The starting design is a 76-residue helical minibinder that lays two helices against a putative RNA-associated protein (SDO1, SBDS) from Nitrososphaerota, possibly a single domain of it.

Target: MPHPPLRIELAMKDGRVSIDPQKNVDVQVNDIVDKLRSIIALKSENLQLEITIPAQYASQSYSVLKSVGSLKKEEWQNNGSLKAILEIPAAARPNVIDRLGSITKGSATVEVMK

Starting design: SREERVVRNLERFADRFIHLIETDPNLALLRALVRLFRDAGRVVRRAGSRRVRRAERRLLRRLERALREKERRAAR

Structure prediction before any mutation:
């Protein structure tokens, strides 16, 4: 839906950012940059990974997933495989990928969610 | 006049954003700045005079060109 004039909102609810061409520019630029850096840093600190694990490794991998991050969703498929959404710090991604690769002998699928 | 102040302020925004495009490595920030300017421009164009609309389009083109060049350099 359109919003009232001169307000522009980014998708994030907190830290909404706008430009008002009738007010002091330098103050607004500084505020806008500070807010955007905060929003972007928060989004880039954590990743959400979509993980699919074959049935033969699903049970033991589940324990690992719970220990290395915040498990946002888990779907156990009819064939026993596990589909999960895991939130981790971005810095942990190489470790998590290596750990899952070792446990599942390379059969796990990991995709970064956008 | 009010119209002159709006155009002048849009120019100042664009100049400050171009400086950031040229000096800051954070592409996500730079893309957000250009998007914000574009979205503000849409609101200004609906209410603004021909002079304000022309200025906004010119300034947006400058920002978009600068961002494209920055992105090319980062891709190398």
């Amino acid at each position: 839906m359109p919003h009232p004039p001169l307000r522009i909102e980014l998708a994030m609810k907190d830290g909404r950012v706008s430009i008002d061409p009738q007010k002091n520019v330098d103050v607004q630029v500084n505020d806008i940059v500070d807010k955007l850096r905060s929003i972007i840093a928060l989004k880039s600190e954590n990743l959400q990974l979509e993980i699919t694990i074959p049935a033969q490794y699903a049970s033991q991998s589940y324990s690992v997933l719970k220990s290395v991050g915040s498990l946002k969703k888990e779907e156990w498929q009819n064939n026993g495989s596990l589909k999960a959404i895991l939130e981790i710090p971005a810095a942990a991604r190489p470790n998590v990928i290596d750990r899952l690769g070792s446990i599942t002998k390379g059969s796990a699928t990991v995709e970064v969610m956008k | 006049s009010r119209e002159e102040r709006v155009v002048r302020n849009l120019e100042r925004f664009a100049d400050r954003f171009i400086h950031l495009i040229e000096t800051d490595p954070n592409l996500a920030l730079l893309r957000a700045l250009v998007r914000l300017f574009r979205d503000a421009g849409r609101v200004v164009r609906r209410a603004g005079s021909r002079r304000v609309r022309r200025a906004e389009r010119r300034l947006l083109r400058r920002l978009e060109r600068a961002l494209r060049e920055k992105e090319r350099r980062a891709a190398r």

The binder's first helix runs along target Pro21, Val25 and Val29, and its second covers target Ile8, Val17, Leu36 and Ile40. Both touch target Ile19. Salt bridges join binder Arg16 to target Asp26 and binder Asp24 to target Arg37.

All structures and binding effects here are computational predictions, with no experimental measurements behind them. Each design makes replacements in the binder and is compared with the parent sequence, the best one so far.

## Design 1

The design p.Phe13Tyr + p.Leu36Gln ranks far worse than the parent sequence. In the parent, Phe13 rests on target Ile19, Val25, Gln28 and Val29, and Leu36 on target Val17, Ile19 and Ile32. Both replacements bring polar groups to largely nonpolar surfaces, which may explain why no reliable binding mode emerges.

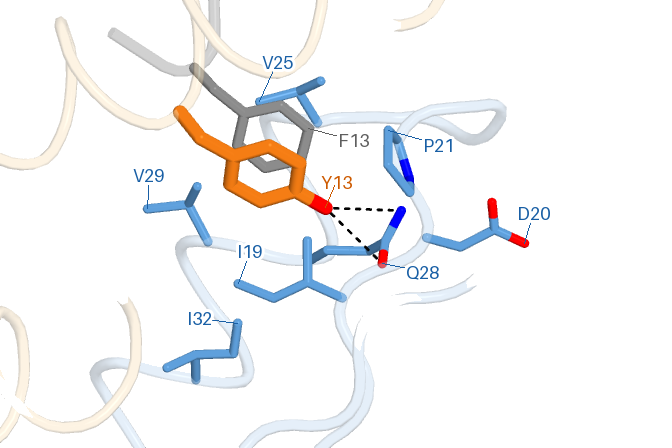
The p.Phe13Tyr site, with the old side chain gray, the new one orange, and target residues including Ile19, Val25 and Val29 blue. Each close-up shows one of several predicted models, with close polar atoms joined by dashes; the text counts only contacts that most of the models share.

## Design 2

With p.Val6Leu + p.Leu33Ala, predicted affinity is lower. Leu6 meets target Pro21 as valine does, but the short Ala33 hardly reaches target Leu36. Binder Leu10 also loses target Pro21, and binder Phe17 loses target Ile19, suggesting looser packing overall.

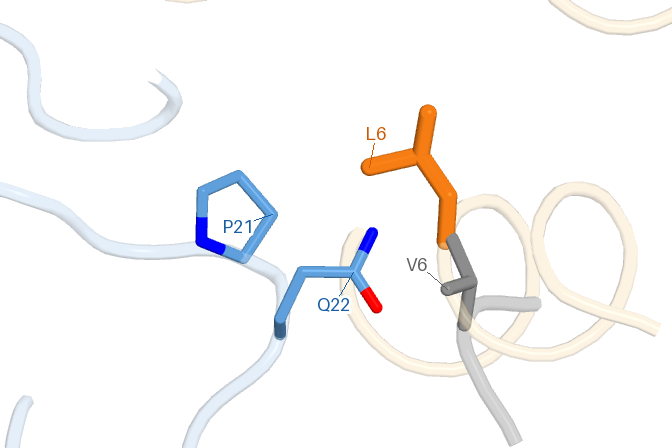
The p.Val6Leu replacement beside target Pro21 and Gln22.

## Design 3

The calculation disfavors p.Asp24Tyr + p.Ala32Leu + p.Asp39Glu. Tyrosine cannot keep the Asp24 salt bridge to target Arg37, and leucine may be too bulky where Ala32 meets target Leu36. Asp39 only grazes target Ile8 in the parent. The new complex is too uncertain to test these explanations.

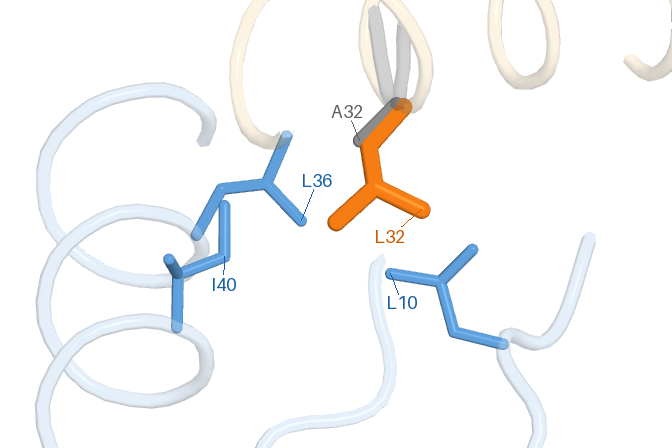
The p.Ala32Leu replacement, superimposed on the parent's pose, near target Leu10, Leu36 and Ile40.

## Design 4

A much weaker binder is expected from p.Arg16Thr + p.Leu33Arg + p.Ala40Ser. Threonine gives up the salt bridge to target Asp26, arginine brings charge to a contact with target Leu36, and serine adds a hydroxyl where Ala40 touches target Ile8 and Ile19. Any of these could contribute, and the model finds no dependable placement.

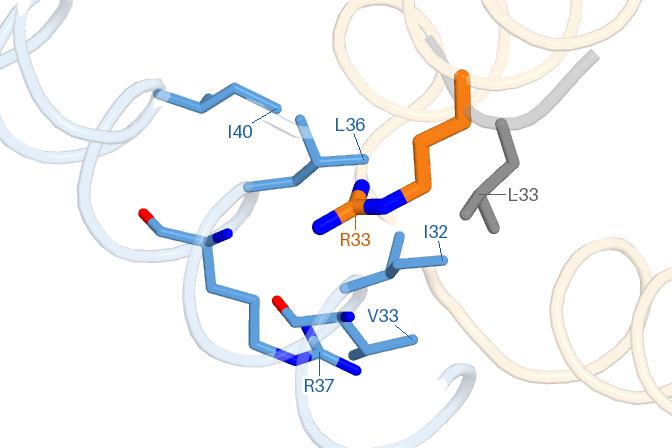
The p.Leu33Arg replacement, overlaid on the parent's pose, near target Val33, Leu36 and Arg37.

## Design 5

The design p.Phe13Ile + p.Arg76Gln is predicted to bind better. Ile13 keeps target Ile19, Val25 and Val29 while releasing Gln28. Binder Arg16 gains a hydrogen bond to target Asn30, and binder Phe37 now reaches target Ile19. A smaller nonpolar residue may let the helices settle closer, although its effect is not separated from that of position 76, where neither residue holds a steady target contact. This becomes the parent sequence.

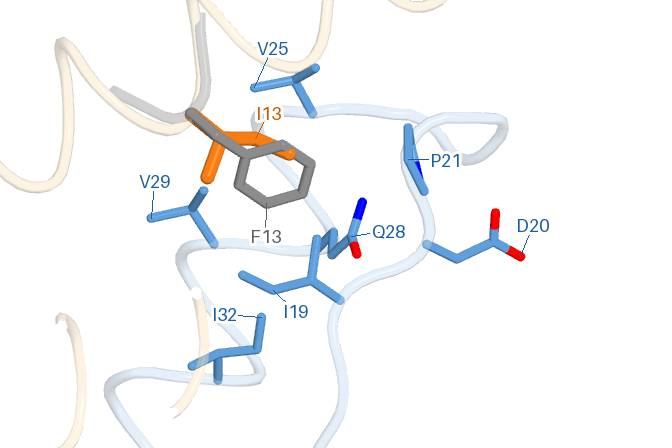
The p.Phe13Ile replacement among target Ile19, Val25, Gln28 and Val29.

## Design 6

Predicted affinity is far lower for p.Val6Met + p.Leu29Gln. The parent's Val6 lies on target Pro21, while Leu29 spans target Leu36, Arg37 and Ile40. Methionine remains nonpolar, but glutamine's amide is plausibly a poor match for the leucine's surroundings. No trustworthy complex is predicted.

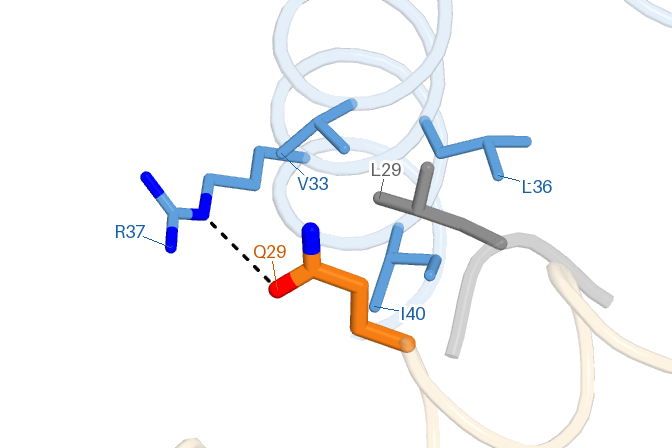
The p.Leu29Gln replacement facing target Val33, Leu36, Arg37 and Ile40.

## Design 7

The pair p.Ala28Asp + p.Phe37Leu ranks better. Whereas Ala28 touches only target Ile40, Asp28 also reaches Pro5 and Ile8, and Leu37 preserves the contact with target Ile19. Binder Arg31 gains target His3 and Pro4, and binder Ala32 gains target Met12.

Broader coverage of the target's N-terminal region appears to outweigh the losses: binder Arg12's salt bridge to target Asp26, binder Leu29's contact with target Arg37, and binder Leu36's with target Ile32. Both replacements pass into the parent sequence.

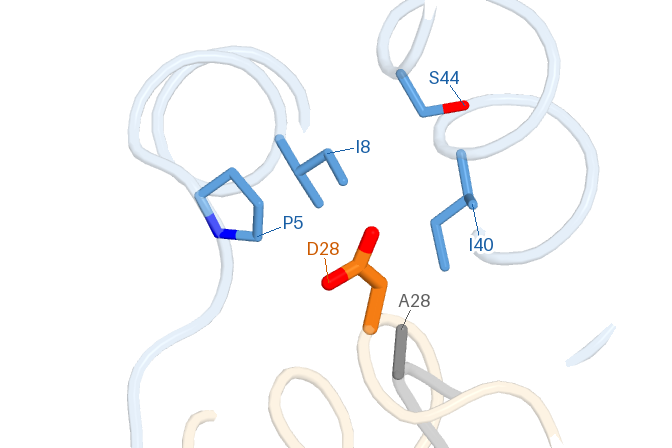
The p.Ala28Asp replacement near target Pro5, Ile8 and Ile40.

## Design 8

The combination p.Asp24Arg + p.Leu29Ile is strongly disfavored by the calculation. Arg24 puts a positive charge where aspartate pairs with target Arg37, inviting repulsion. Isoleucine branches nearer the backbone than leucine and may fit target Leu36 and Ile40 less well. The binder's position is left unresolved.

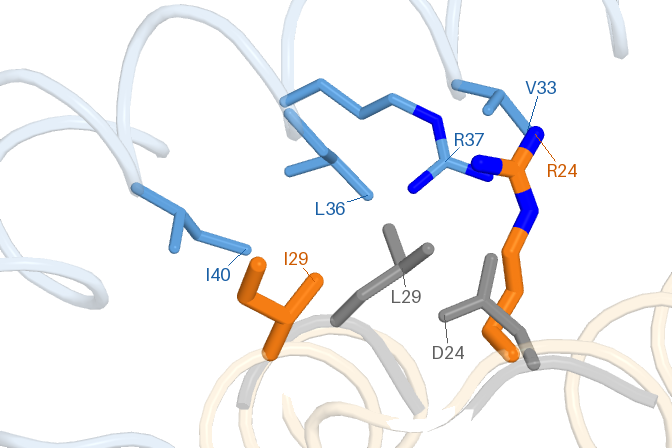
The p.Asp24Arg and p.Leu29Ile replacements, superimposed on the parent's pose, near target Leu36, Arg37 and Ile40.

## Design 9

The design p.Leu10Pro + p.Leu36Ala is predicted to bind far worse. Proline tends to disrupt helices, and here it displaces a leucine resting on target Pro21. Alanine probably cannot fill the space Leu36 occupies against target Met12, Val17 and Ile19. No convincing arrangement is found.

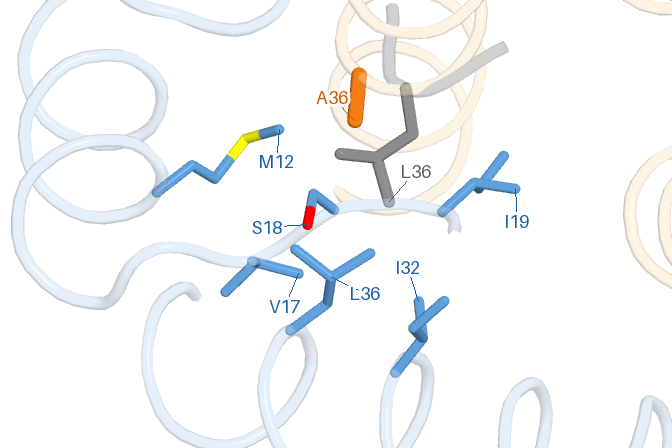
The p.Leu36Ala replacement, overlaid on the parent's pose, near target Met12, Val17 and Ile19.

## Design 10

With p.Arg2Met + p.Leu36Thr + p.Val43Lys, the design ranks far worse and lacks a reliable pose. In the parent, Arg2 merely brushes target Gln22 and Val43 has no persistent target contact. Suspicion therefore falls on the short, polar threonine facing target Met12, Val17 and Ile19, though it is not tested alone.

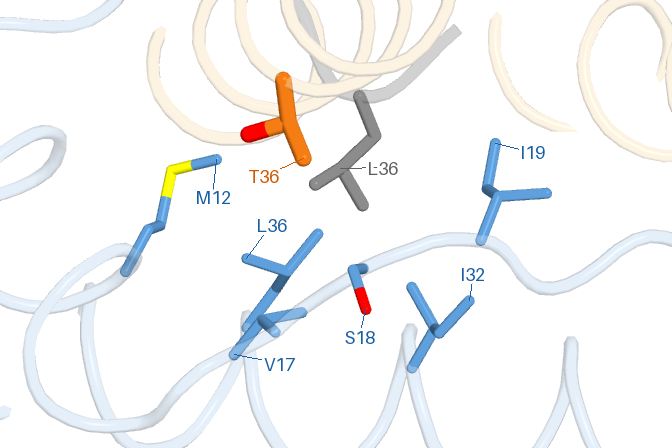
The p.Leu36Thr replacement, placed on the parent's pose, beside target Met12, Val17 and Ile19.

## Design 11

The pair p.Asp24Asn + p.Leu36Ile is expected to give a much weaker binder. Asparagine resembles aspartate but lacks the charge that attracts target Arg37. Isoleucine retains leucine's hydrophobicity but presents a different shape to target Met12, Val17 and Ile19. Together, these conservative replacements leave the binding mode uncertain.

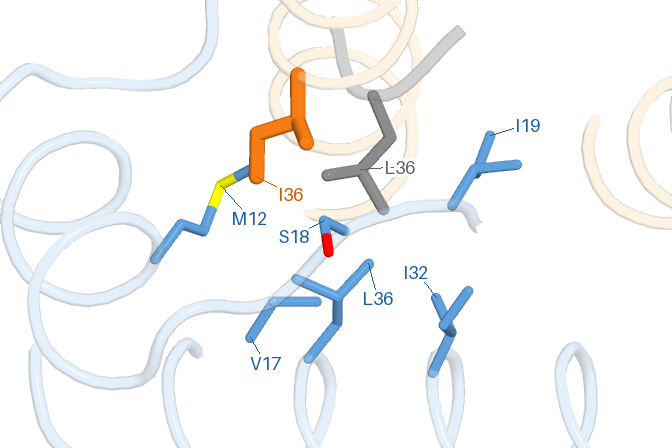
The p.Leu36Ile replacement, superimposed on the parent's pose, facing target Met12, Val17 and Ile19.

## Design 12

Predicted affinity is higher with p.Leu20Lys + p.Arg35Tyr + p.Ala47Met. Tyr35 exchanges arginine's salt bridge to target Glu9 for a hydrogen bond and spreads across target His3, Pro4, Glu9 and Met12. Lys20 packs against target Val33, which leucine scarcely touches, but sits near the like-charged target Arg37. Position 47 has no steady contact before or after.

Binder Glu64 gains target Pro2, while binder Asp28 loses target Ile40 and binder Arg31 loses target Pro4. The ring's broad packing is a plausible benefit, but the three replacements are assessed only together, and all enter the parent sequence.

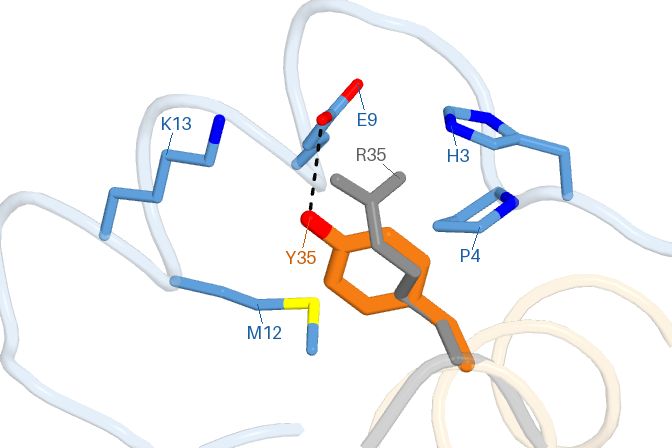
The p.Arg35Tyr replacement among target His3, Pro4, Glu9 and Met12.

## Design 13

The design p.Lys20Phe + p.Val34Ile + p.Leu36Gln ranks worse. Phe20 keeps target Val33 without the charge conflict, and Ile34 keeps target Pro2. Gln36 retains leucine's partners, adds target Ile32 and hydrogen bonds to the backbone of target Val17.

Despite these and other gains, binder Ile13 loses target Val29 and binder Leu37 loses target Ile19. The new hydrogen bond may not repay the cost of burying an amide.

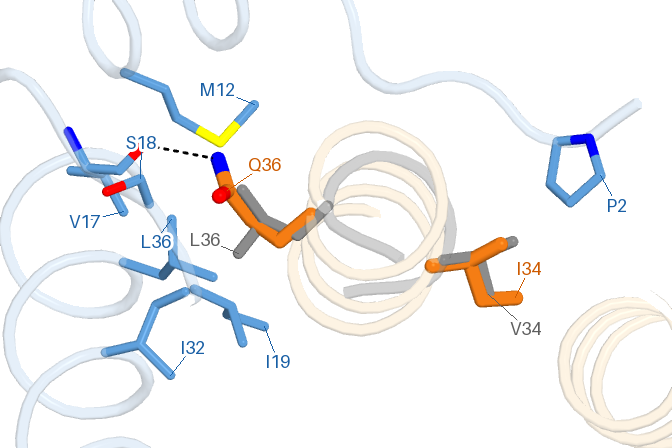
The p.Val34Ile and p.Leu36Gln replacements with target Pro2, Met12, Val17, Ile19 and Ile32.

## Design 14

The calculation strongly disfavors p.Phe17Val + p.Asp28Glu. Val17 loses phenylalanine's hold on target Ile19 and Val29, and binder Ile13 loses both as well. Glu28 leaves target Pro5 and Ile8 for Ile40 and a salt bridge to target Lys43, while binder Arg31 loses target His3. The new ion pair and a few peripheral contacts seem insufficient to offset the lost central packing.

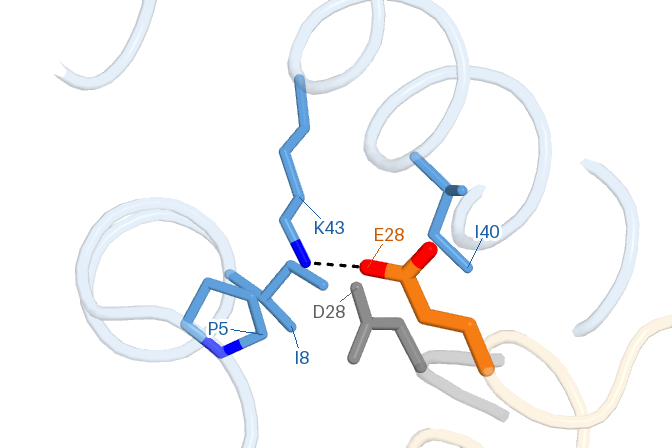
The p.Asp28Glu replacement with target Pro5, Ile8, Ile40 and Lys43.

## Design 15

The pair p.Ile13Val + p.Leu37Phe is predicted to bind worse. Val13, one carbon shorter, keeps target Val25 and Val29 but no longer reaches Ile19, suggesting that it is too small. Phe37 touches target Ile19 just as leucine does, so the contacts reveal little about its share.

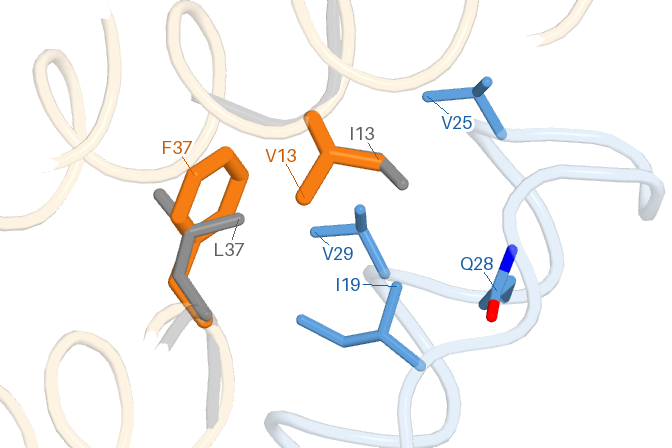
The p.Ile13Val and p.Leu37Phe replacements around target Ile19, Val25 and Val29.

## Design 16

Predicted affinity is much lower for p.Arg31Met + p.Ala32Asp + p.Leu36Asn, which has no dependable pose. Methionine replaces the arginine lying on target His3. Aspartate brings charge to Ala32's place against target Met12 and Leu36, and asparagine brings an amide to target Met12, Val17 and Ile19. Burying these polar groups is probably costly.

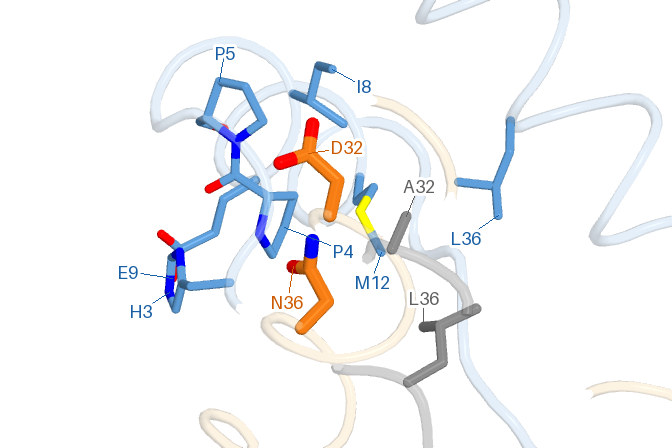
The p.Ala32Asp and p.Leu36Asn replacements, overlaid on the parent's pose, near target Ile8, Met12 and Leu36.

## The resulting binder

Design 12 is the best overall, ranking far better than the start, with a confidently predicted interface. It carries p.Phe13Ile + p.Leu20Lys + p.Ala28Asp + p.Arg35Tyr + p.Phe37Leu + p.Ala47Met + p.Arg76Gln.

Final sequence: SREERVVRNLERIADRFIHKIETDPNLDLLRALVYLLRDAGRVVRRMGSRRVRRAERRLLRRLERALREKERRAAQ

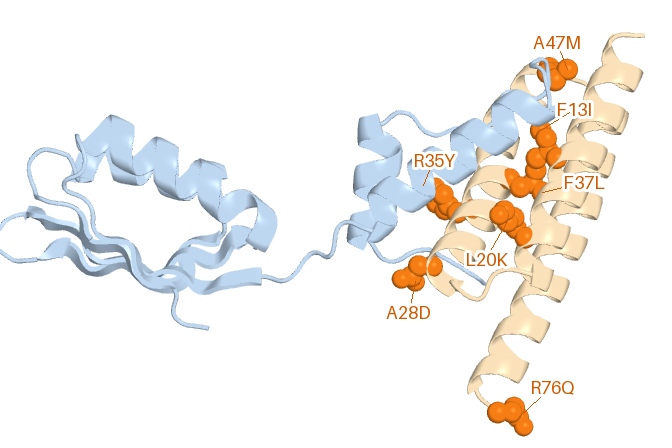
The final complex, with the target pale blue, the binder pale orange and side chains that differ from the start as orange spheres.

The predictions favor a closely fitted nonpolar center, though no replacement is tested singly. Binder Ile13, Phe17, Leu36, Leu37 and Ala40 surround target Ile19, while binder Leu29, Ala32 and Leu33 cover target Leu36. The preferred pattern is a medium aliphatic side chain at 13, a large hydrophobic one at 17, leucines at 29, 33, 36 and 37, and alanines at 32 and 40.

At the edges, the calculation favors designs with binder Arg16 opposite target Asp26, an acidic residue at 24 opposite target Arg37, and Asp28 and Tyr35 against the target's N-terminal region. It disfavors designs that remove the charge pairs at 16 or 24, put proline in the first helix, or give up central packing for a new hydrogen bond or salt bridge. Most consistently, it disfavors those that replace binder Leu36, even with isoleucine.